# Fitting an antibody to the charged helices of a DUF342 protein

A helical surface rich in glutamate and arginine poses a chemical problem. Its charged groups are well solvated, so a binder that covers them must replace the lost water with polar partners while finding enough nonpolar surface to pack against. The target here, a DUF342 domain-containing protein from Actinomycetes, presented such a surface to an antibody Fv.

Target sequence, possibly a single domain: MDDAEIREQLKELEAELARLRASAADIRREIGERWDAPTDAAEIAMVITNAEQQESLIETLEARRERLLQKLGSS

Starting Fv: VH: QVQLVQSGAEVKKPGASVKVSCKASGYIFTLNNIHWVRQAPGQGLEWMGEIRLLIDTTNYNEKFKSRVTMTRDTSTSTVYMELSSLRSEDTAVYYCARDDGLPAFVLWGQGTTVTVSS VL: DIQMTQSPSSLSASVGDRVTITCRASQGIFSELAWYQQKPGKAPKLLIYSASNLETGVPSRFSGSGSGTDFTFTISSLQPEDIATYYCQQGFLSPYTFGQGTKLEIK

The two are predicted to dock like this:
């Protein structure tokens, strides 16, 4: 894979990360600042589960980005 | 109210360890990543690492990786940062900080002064 | 590691002046840049995230612009309470890094 292909993959990867991070920030904003509202407990648990899956994917994509940057000679 | 409250100032000798606590309140503790940032006297800001509470993973700045450990106690909504093998260069104010999904630090603790002196 | 270089290191200006601080990244960081204000003895306060987005509750005289490697922070009309040290920070690649800071004083 040459540098031009690596740079294109990095651009696509950053766009995907940006979308995921924006979604993650929206979730945090929507839940607000309190976790103990009784009526919302089950709904909050589902949101937390979905947030876990998002965060895991974000971490995976960040690792891929780091590997691609290393291929460009970053050290 | 939403806040991060840190443990008090520490004075340590070289070679010792320090463990700073950061208690979160007013929000769902596991939703946000907690970062540690330090500032030596008269100096700029240095990122030490983060703990991702949702997935229980850590990511350390390579500079500190051999000496730093970040842990959490979910039952007390508290994050800990332990720095071992202290040197005089580790004299600094240590901050915990929360991001909201972007690596920009929206909420900061008040800071903990750690002084390392012979 | 991505090095962040701020200019100037210190700045003196009068109330009402337009103040501009620049930040340069050693490699492209897209728009993953934040600006902080720090007053003596206090934690930093986030002013701007994603290069140009104003954090909730921050006065509109603060603004940011730029992408890639070159970023600008502006105070449109300096106020006395804006005396502080200002930092840029990249959030693109771990370890997240800060500029060396710009100390702003009032003449």
């Amino acid at each position: 894979m040459d540098d031009a292909e690596i740079r294109e993959q990095l651009k696509e990867l950053e766009a995907e990360l940006a979308r995921l991070r924006a979604s993650a920030a929206d979730i945090r904003r929507e839940i607000g600042e309190r976790w103990d509202a009784p009526t919302d407990a089950a709904e909050i648990a589902m949101v937390i589960t979905n947030a876990e899956q998002q965060e895991s994917l974000i971490e995976t994509l960040e690792a891929r980005r780091e590997r691609l940057l290393q291929k460009l000679g970053s050290s | 109210q939403v806040q991060l409250v840190q443990s008090g100032a520490e004075v340590k000798k070289p070679g010792a360890s320090v463990k700073v606590s950061c208690k979160a309140s007013g929000y769902i503790f596991t939703l946000n990543n907690i970062h540690w940032v330090r500032q030596a006297p008269g100096q700029g800001l240095e990122w030490m690492g983060e703990i991702r509470l949702l997935i229980d993973t850590t990511n350390y700045n390579e500079k500190f990786k051999s000496r730093v450990t970040m842990t959490r106690d979910t039952s007390t909504s508290t994050v800990y940062m332990e720095l071992s093998s202290l040197r005089s260069e580790d004299t600094a104010v240590y901050y915990c900080a929360r991001d909201d999904g972007l690596p920009a630090f929206v909420l900061w603790g008040q800071g903990t002064t750690v002084t390392v002196s012979s | 590691d991505i090095q962040m270089t701020q200019s100037p290191s210190s700045l003196s200006a009068s109330v009402g002046d337009r103040v501009t601080i620049t930040c340069r990244a050693s490699q492209g960081i897209f728009s993953e840049l934040a600006w902080y204000q720090q007053k003596p003895g206090k934690a930093p306060k986030l002013l701007i995230y994603s290069a140009s987005n104003l954090e909730t509750g921050v006065p509109s005289r603060f603004s940011g612009s730029g992408s890639g490697t070159d970023f600008t922070f502006t105070i449109s009309s300096l106020q006395p309470e804006d005396i502080a040290t200002y930092y840029c920070q990249q959030g693109f690649l771990s370890p997240y890094t800060f500029g060396q800071g710009t100390k702003l004083e009032i003449k």

All structures and binding outcomes described here came from computation, not from experiment. The prefixes H: and L: mark the binder's heavy and light chains, each numbered sequentially, and residues without a prefix belong to the target. Every round mutated the working design, meaning the best one found so far.

## The heavy-chain loops along the helices

Round 1 changed H:Leu31 to Trp, H:Leu54 to Ile and H:Thr57 to Asn, and binding was expected to decrease relative to the start. Originally H:Leu31 lay against Ile31 and made a backbone hydrogen bond to Arg28, H:Leu54 covered Ala51 and Glu52, and H:Thr57 hydrogen-bonded to Glu59. The variant could not be placed reliably, so the cause remained unclear.

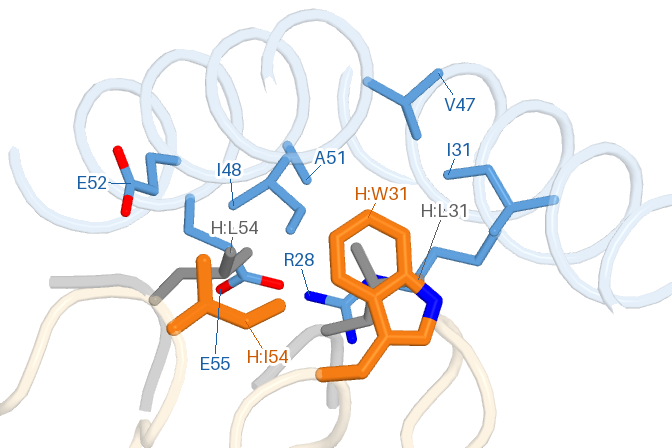
H:Leu31 to Trp and H:Leu54 to Ile near Arg28, Ile31 and Ala51, with old side chains gray, new ones orange and target residues blue. Dashes in these pictures mark polar contacts in a single prediction; the description keeps to bonds found in a majority of the models.

In round 2, mutating H:Leu54 to Phe sharply reduced predicted binding. No dependable pose emerged. Leucine had fitted over the small side chain of Ala51, close to the helix backbone, where a rigid aromatic ring may have been too bulky.

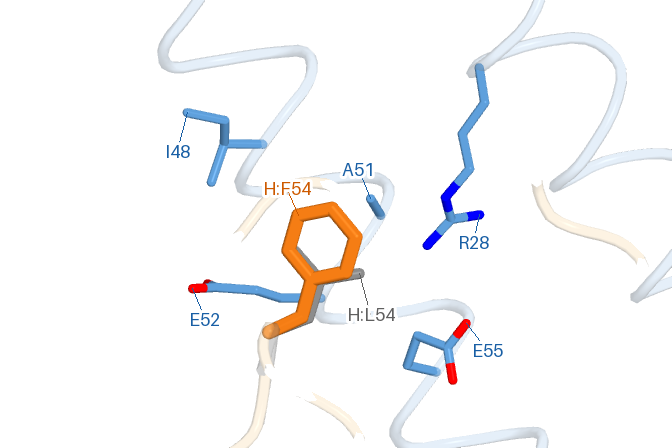
H:Leu54 to Phe beside Ala51, Glu52 and Glu55.

The round 3 variant, with H:Gly26 to Lys, H:Asp100 to Ala and L:Phe92 to Lys, was predicted to bind far less strongly. Its position on the target was uncertain. The heavy-chain residues had made only glancing contacts, whereas L:Phe92 had rested on Glu14 and Arg65. Added positive charge near the target's arginines was one possible cause.

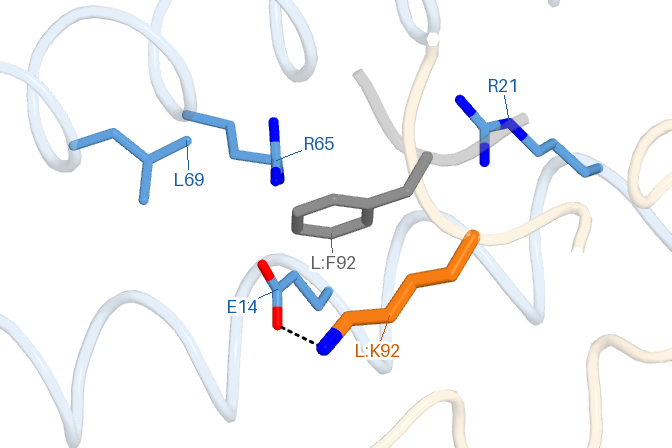
L:Phe92 to Lys among Glu14, Arg21, Arg65 and Leu69.

Carrying H:Leu31 to Pro, H:Asn32 to Ser and H:Gly101 to Glu in round 4, the binder was expected to attach much less firmly. All three original residues lay by Arg28, and no trustworthy model showed their replacements. Introducing proline and removing glycine both restrict the backbone, which may have distorted the loops.

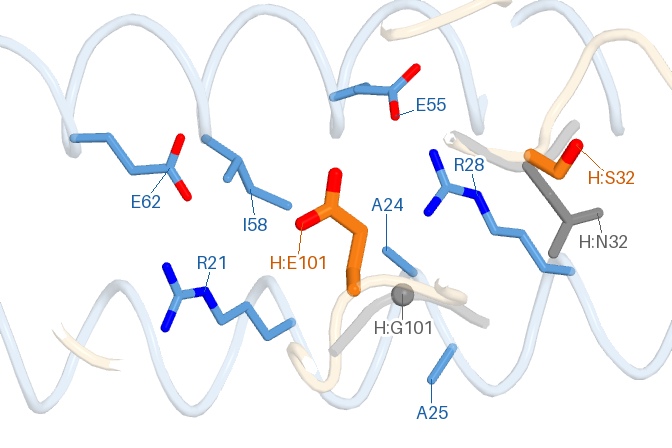
H:Gly101 to Glu and H:Asn32 to Ser near Arg21, Ala25 and Arg28.

## CDR-H1 and the Trp35 loop

For H:Ile28 to Trp in round 5, the computed verdict on binding was about level. Isoleucine touched Trp35, and tryptophan also reached Ile44 and Ile48. The wider contact brought no evident benefit, and the starting sequence remained the working design.

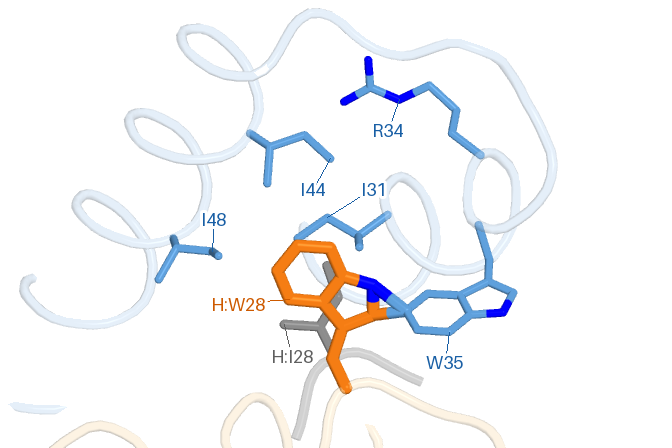
H:Ile28 to Trp with Trp35, Ile44 and Ile48.

Round 6 changed H:Gly26 to Tyr, and binding was expected to increase. Glycine had grazed Trp35, and tyrosine held no consistent target contact. However, H:Tyr27 now leaned on Trp35 and H:Leu31 packed against Arg28, suggesting an indirect effect on loop shape. H:Tyr26 entered the working design.

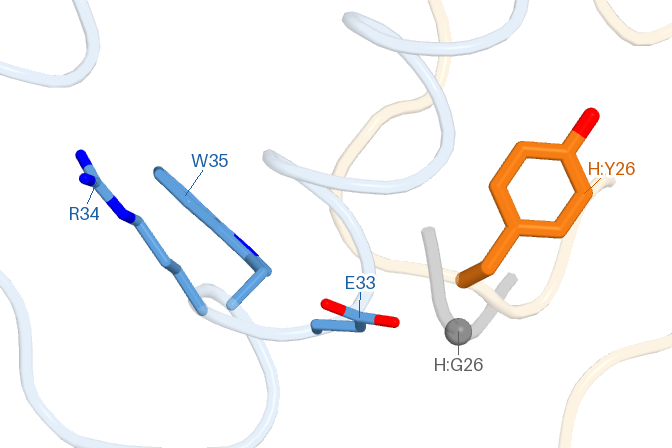
H:Gly26 to Tyr near Glu33, Arg34 and Trp35.

## The helical face and its nonpolar edge

Round 7 combined H:Leu31 to Phe, H:Ile55 to Val and H:Gly101 to Tyr, which greatly reduced predicted binding. Phenylalanine added contacts with Val47, Ile48 and Ala51, but valine kept only Glu55 from isoleucine's patch of Glu52, Glu55, Ser56 and Glu59. Tyrosine hydrogen-bonded to Glu55, while H:Asn33 lost its own bond to that residue and H:Leu102 left Arg21. The new contacts may have displaced more valuable ones.

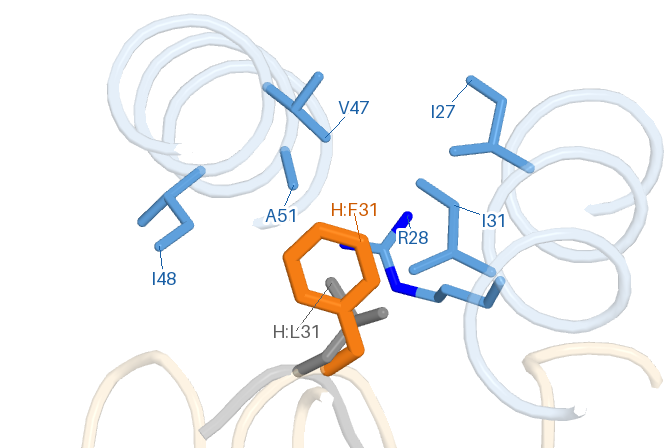
H:Leu31 to Phe among Arg28, Ile31, Val47, Ile48 and Ala51.

The round 8 variant, with H:Ile55 to Val, H:Asp100 to Gly and H:Gly101 to Tyr, was predicted to bind much less strongly. It gave no reliable complex to inspect. The valine and tyrosine shared with round 7 came under suspicion, although neither was tested alone.

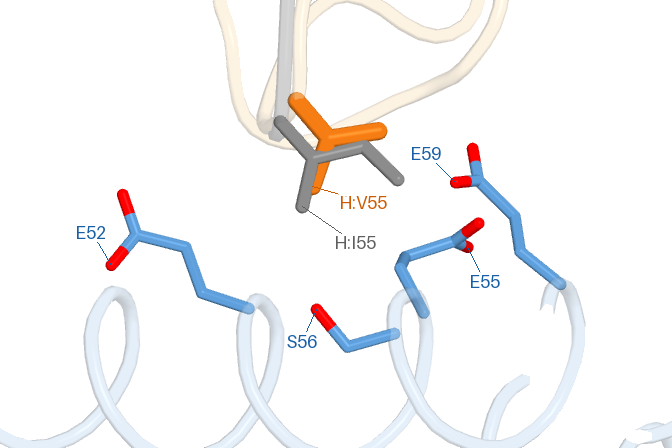
H:Ile55 to Val beside Glu52, Glu55, Ser56 and Glu59.

With H:Ile28 to Val in round 9, the binder was expected to attach about as firmly as the working design. Contact shifted from Ile31 and Trp35 to Ile48, and H:Tyr27 lost Trp35. The position seemed tolerant of different nonpolar side chains, and isoleucine stayed.

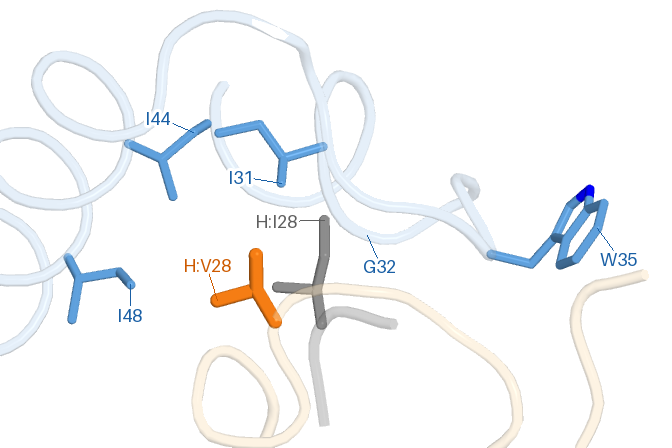
H:Ile28 to Val near Ile31, Trp35 and Ile48.

## The light-chain contacts and the Glu33 region

For L:Phe92 to Gln in round 10, the computed verdict was far weaker binding. Phenylalanine had lain against Glu14, Arg65 and Leu69, with a backbone hydrogen bond to Arg65, and the variant found no convincing pose. Since glutamine could in principle preserve that bond, losing the ring's nonpolar packing was the likelier explanation.

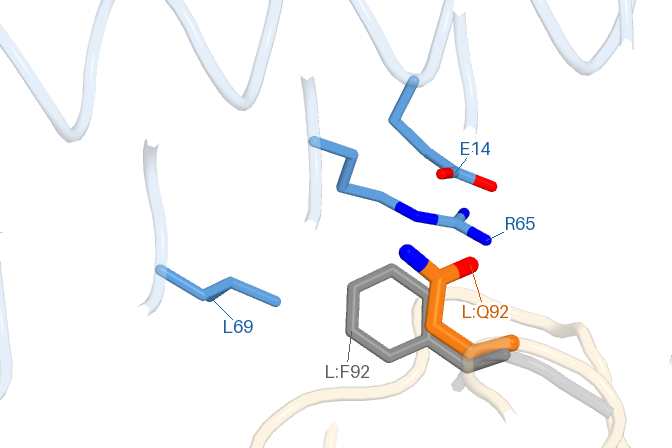
L:Phe92 to Gln near Glu14, Arg65 and Leu69, with the variant overlaid on the earlier design's pose.

Round 11 changed H:Asn32 to Tyr and L:Phe30 to Trp, and binding was expected to increase. Where asparagine had only brushed Arg28, tyrosine lay against Arg28 and Gly32, plausibly because an aromatic face suits arginine's flat cationic group. Nearby, H:Val2 and H:Tyr27 met Glu33, and H:Ile28 formed a hydrogen bond with Gly32, backbone to backbone, although H:Tyr27 left Trp35 and H:Leu31 left Ile31. L:Trp30 kept the contact with Glu14. Both mutations were carried forward, their separate contributions unknown.

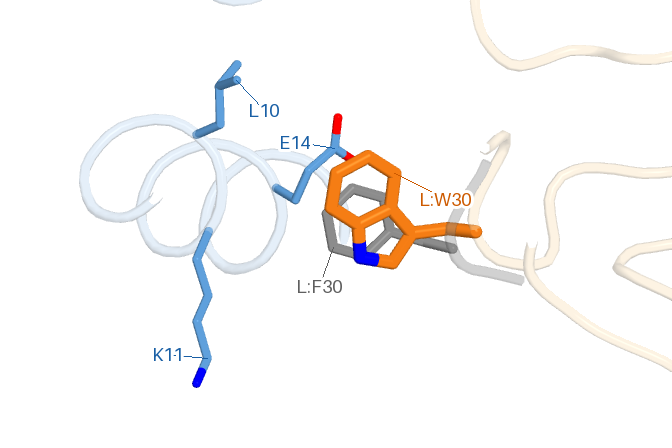
L:Phe30 to Trp beside Leu10, Lys11 and Glu14.

In round 12, mutating H:Arg98 to Glu severely reduced predicted binding. Arginine's salt bridge to Glu33 vanished, as did the Glu33 contacts of H:Val2 and H:Tyr27 and the backbone bond to Gly32. Repulsion between carboxylates probably disturbed this region, and gains elsewhere, including a salt bridge from H:Asp100 to Arg29, did not compensate.

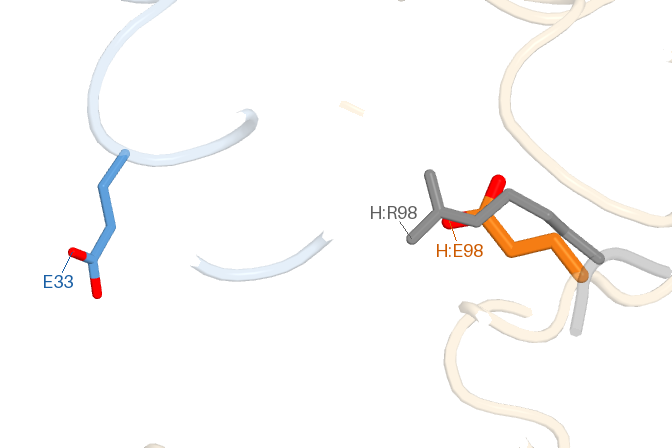
H:Arg98 to Glu with Glu33.

The round 13 variant, H:Tyr26 to Trp, was predicted to bind about as strongly as the working design. Tyrosine by now rested on Trp35, whereas tryptophan merely skimmed Glu33. Direct contact from this position therefore seemed to matter little, and tyrosine was retained.

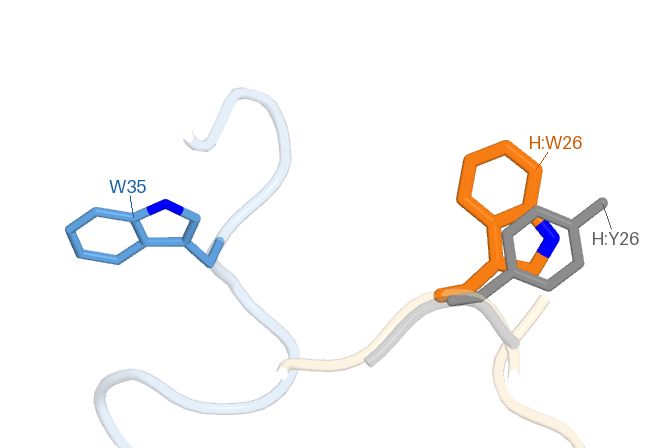
H:Tyr26 to Trp with Trp35.

## Across the heavy- and light-chain surfaces

Carrying H:Tyr32 to Trp, H:Ile55 to Leu and H:Leu102 to Tyr in round 14, the binder was expected to attach less firmly. The first two positions kept their partners, while H:Tyr102 exchanged Arg21 for Ala22 and Ala25. CDR-H1 gained contacts with Ile31, Thr39 and Ile48, but the Glu33 packing and Gly32 backbone bond disappeared. Either rearrangement could have been costly.

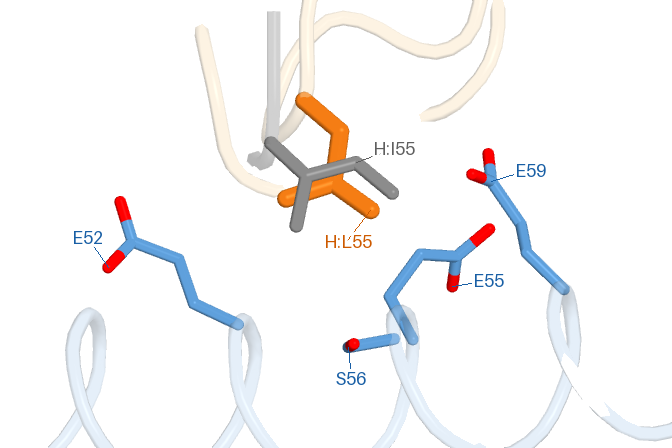
H:Ile55 to Leu beside Glu52, Glu55, Ser56 and Glu59.

For H:Tyr26 to Gly, L:Trp30 to Phe and L:Asn53 to Thr in round 15, the computed verdict was weaker binding. Glycine gave up Trp35, phenylalanine touched Glu14 and Ala15, and neither L:Asn53 nor its replacement held a stable contact. The Glu33 packing and Gly32 bond were again lost, with new contacts appearing at Ala25 and Arg29. The result was consistent with a benefit from the earlier aromatic substitutions but isolated neither.

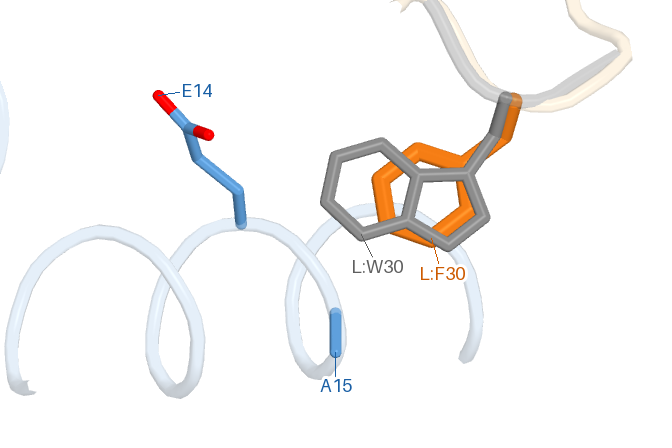
L:Trp30 to Phe near Glu14 and Ala15, with the old binder overlaid on the new pose.

Round 16 changed H:Ile28 to Leu, H:Thr57 to Arg and L:Tyr96 to Trp, and binding was expected to increase. Arginine replaced threonine's hydrogen bond to Glu59 with a salt bridge, a natural match for this acidic stretch. Leucine traded Gly32, including the backbone bond, for Trp35, while L:Trp96 made no lasting target contact. Elsewhere L:Glu32 paired with Arg65, L:Trp30 reached Leu10 and H:Leu102 reached Ala25, though CDR-H2 lost some packing on Glu52 and Glu59. All three mutations joined the working design, and none could be credited alone.

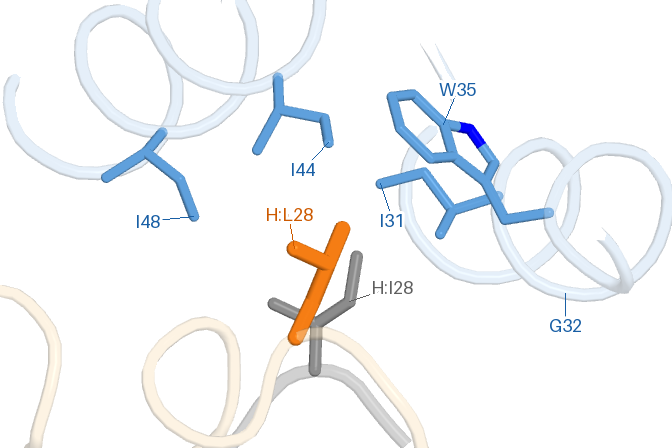
H:Ile28 to Leu among Ile31, Gly32 and Trp35.

Round 17 combined H:Leu31 to Lys, H:Leu102 to Ile and L:Glu32 to Asp, which greatly reduced predicted binding. The bound arrangement could not be modelled with confidence. Lysine may have repelled Arg28, isoleucine may have fitted poorly over Arg21 and Ala25, and aspartate may have been too short to keep glutamate's salt bridges to Arg21 and Arg65.

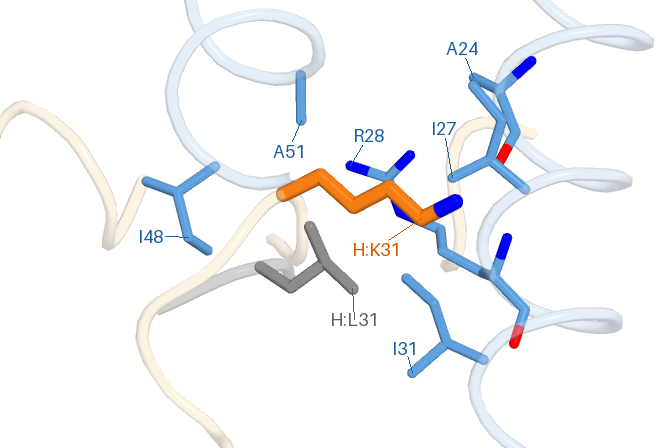
H:Leu31 to Lys near Arg28 and Ile31, with the variant overlaid on the earlier design's pose.

## The whole interface

The best design came from round 16 and was predicted, with a confidently modelled interface, to bind far better than the start. It carried H:Gly26 to Tyr, H:Ile28 to Leu, H:Asn32 to Tyr, H:Thr57 to Arg, L:Phe30 to Trp and L:Tyr96 to Trp.

Final Fv: VH: QVQLVQSGAEVKKPGASVKVSCKASYYLFTLYNIHWVRQAPGQGLEWMGEIRLLIDRTNYNEKFKSRVTMTRDTSTSTVYMELSSLRSEDTAVYYCARDDGLPAFVLWGQGTTVTVSS VL: DIQMTQSPSSLSASVGDRVTITCRASQGIWSELAWYQQKPGKAPKLLIYSASNLETGVPSRFSGSGSGTDFTFTISSLQPEDIATYYCQQGFLSPWTFGQGTKLEIK

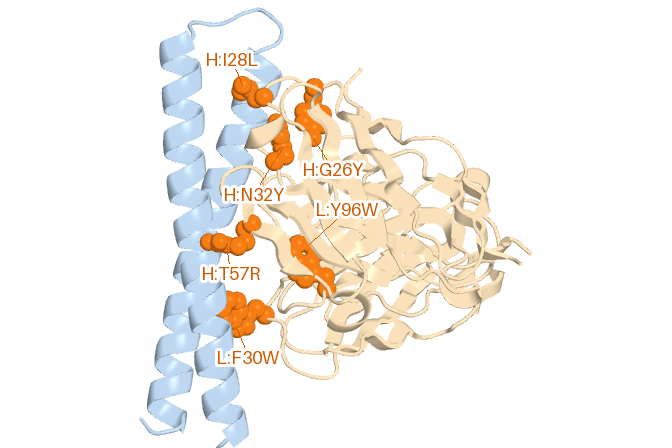
The final complex, with the target pale blue, the binder pale orange and side chains that differ from the start as orange spheres.

The predictions favored complementary charges flanked by nonpolar packing. On the acidic stretch, H:Arg52 paired with Glu55 and Glu62, H:Arg57 paired with Glu59, and H:Asn33 hydrogen-bonded to Glu55, with aliphatic H:Leu54 and H:Ile55 alongside. Among the target's arginines, L:Glu32 bridged Arg21 and Arg65, H:Leu102 and H:Pro103 covered Arg21, and H:Leu31 and H:Tyr32 covered Arg28. Aromatic L:Trp30 and L:Phe92, together with L:Leu93, met the leucine-rich patch around Arg65. Near Trp35, either tyrosine or tryptophan served at H:26, and several nonpolar sizes served at H:28.

Single mutations argued most clearly against phenylalanine at H:54, a polar replacement for L:Phe92 and an acid at H:98. Replacing H:Leu31 or H:Gly101, or shortening H:Ile55, also accompanied weaker predicted binding, though only in combination with other mutations. Extra contact alone was not enough: the predictions favored keeping the central polar pairings and the packing around them.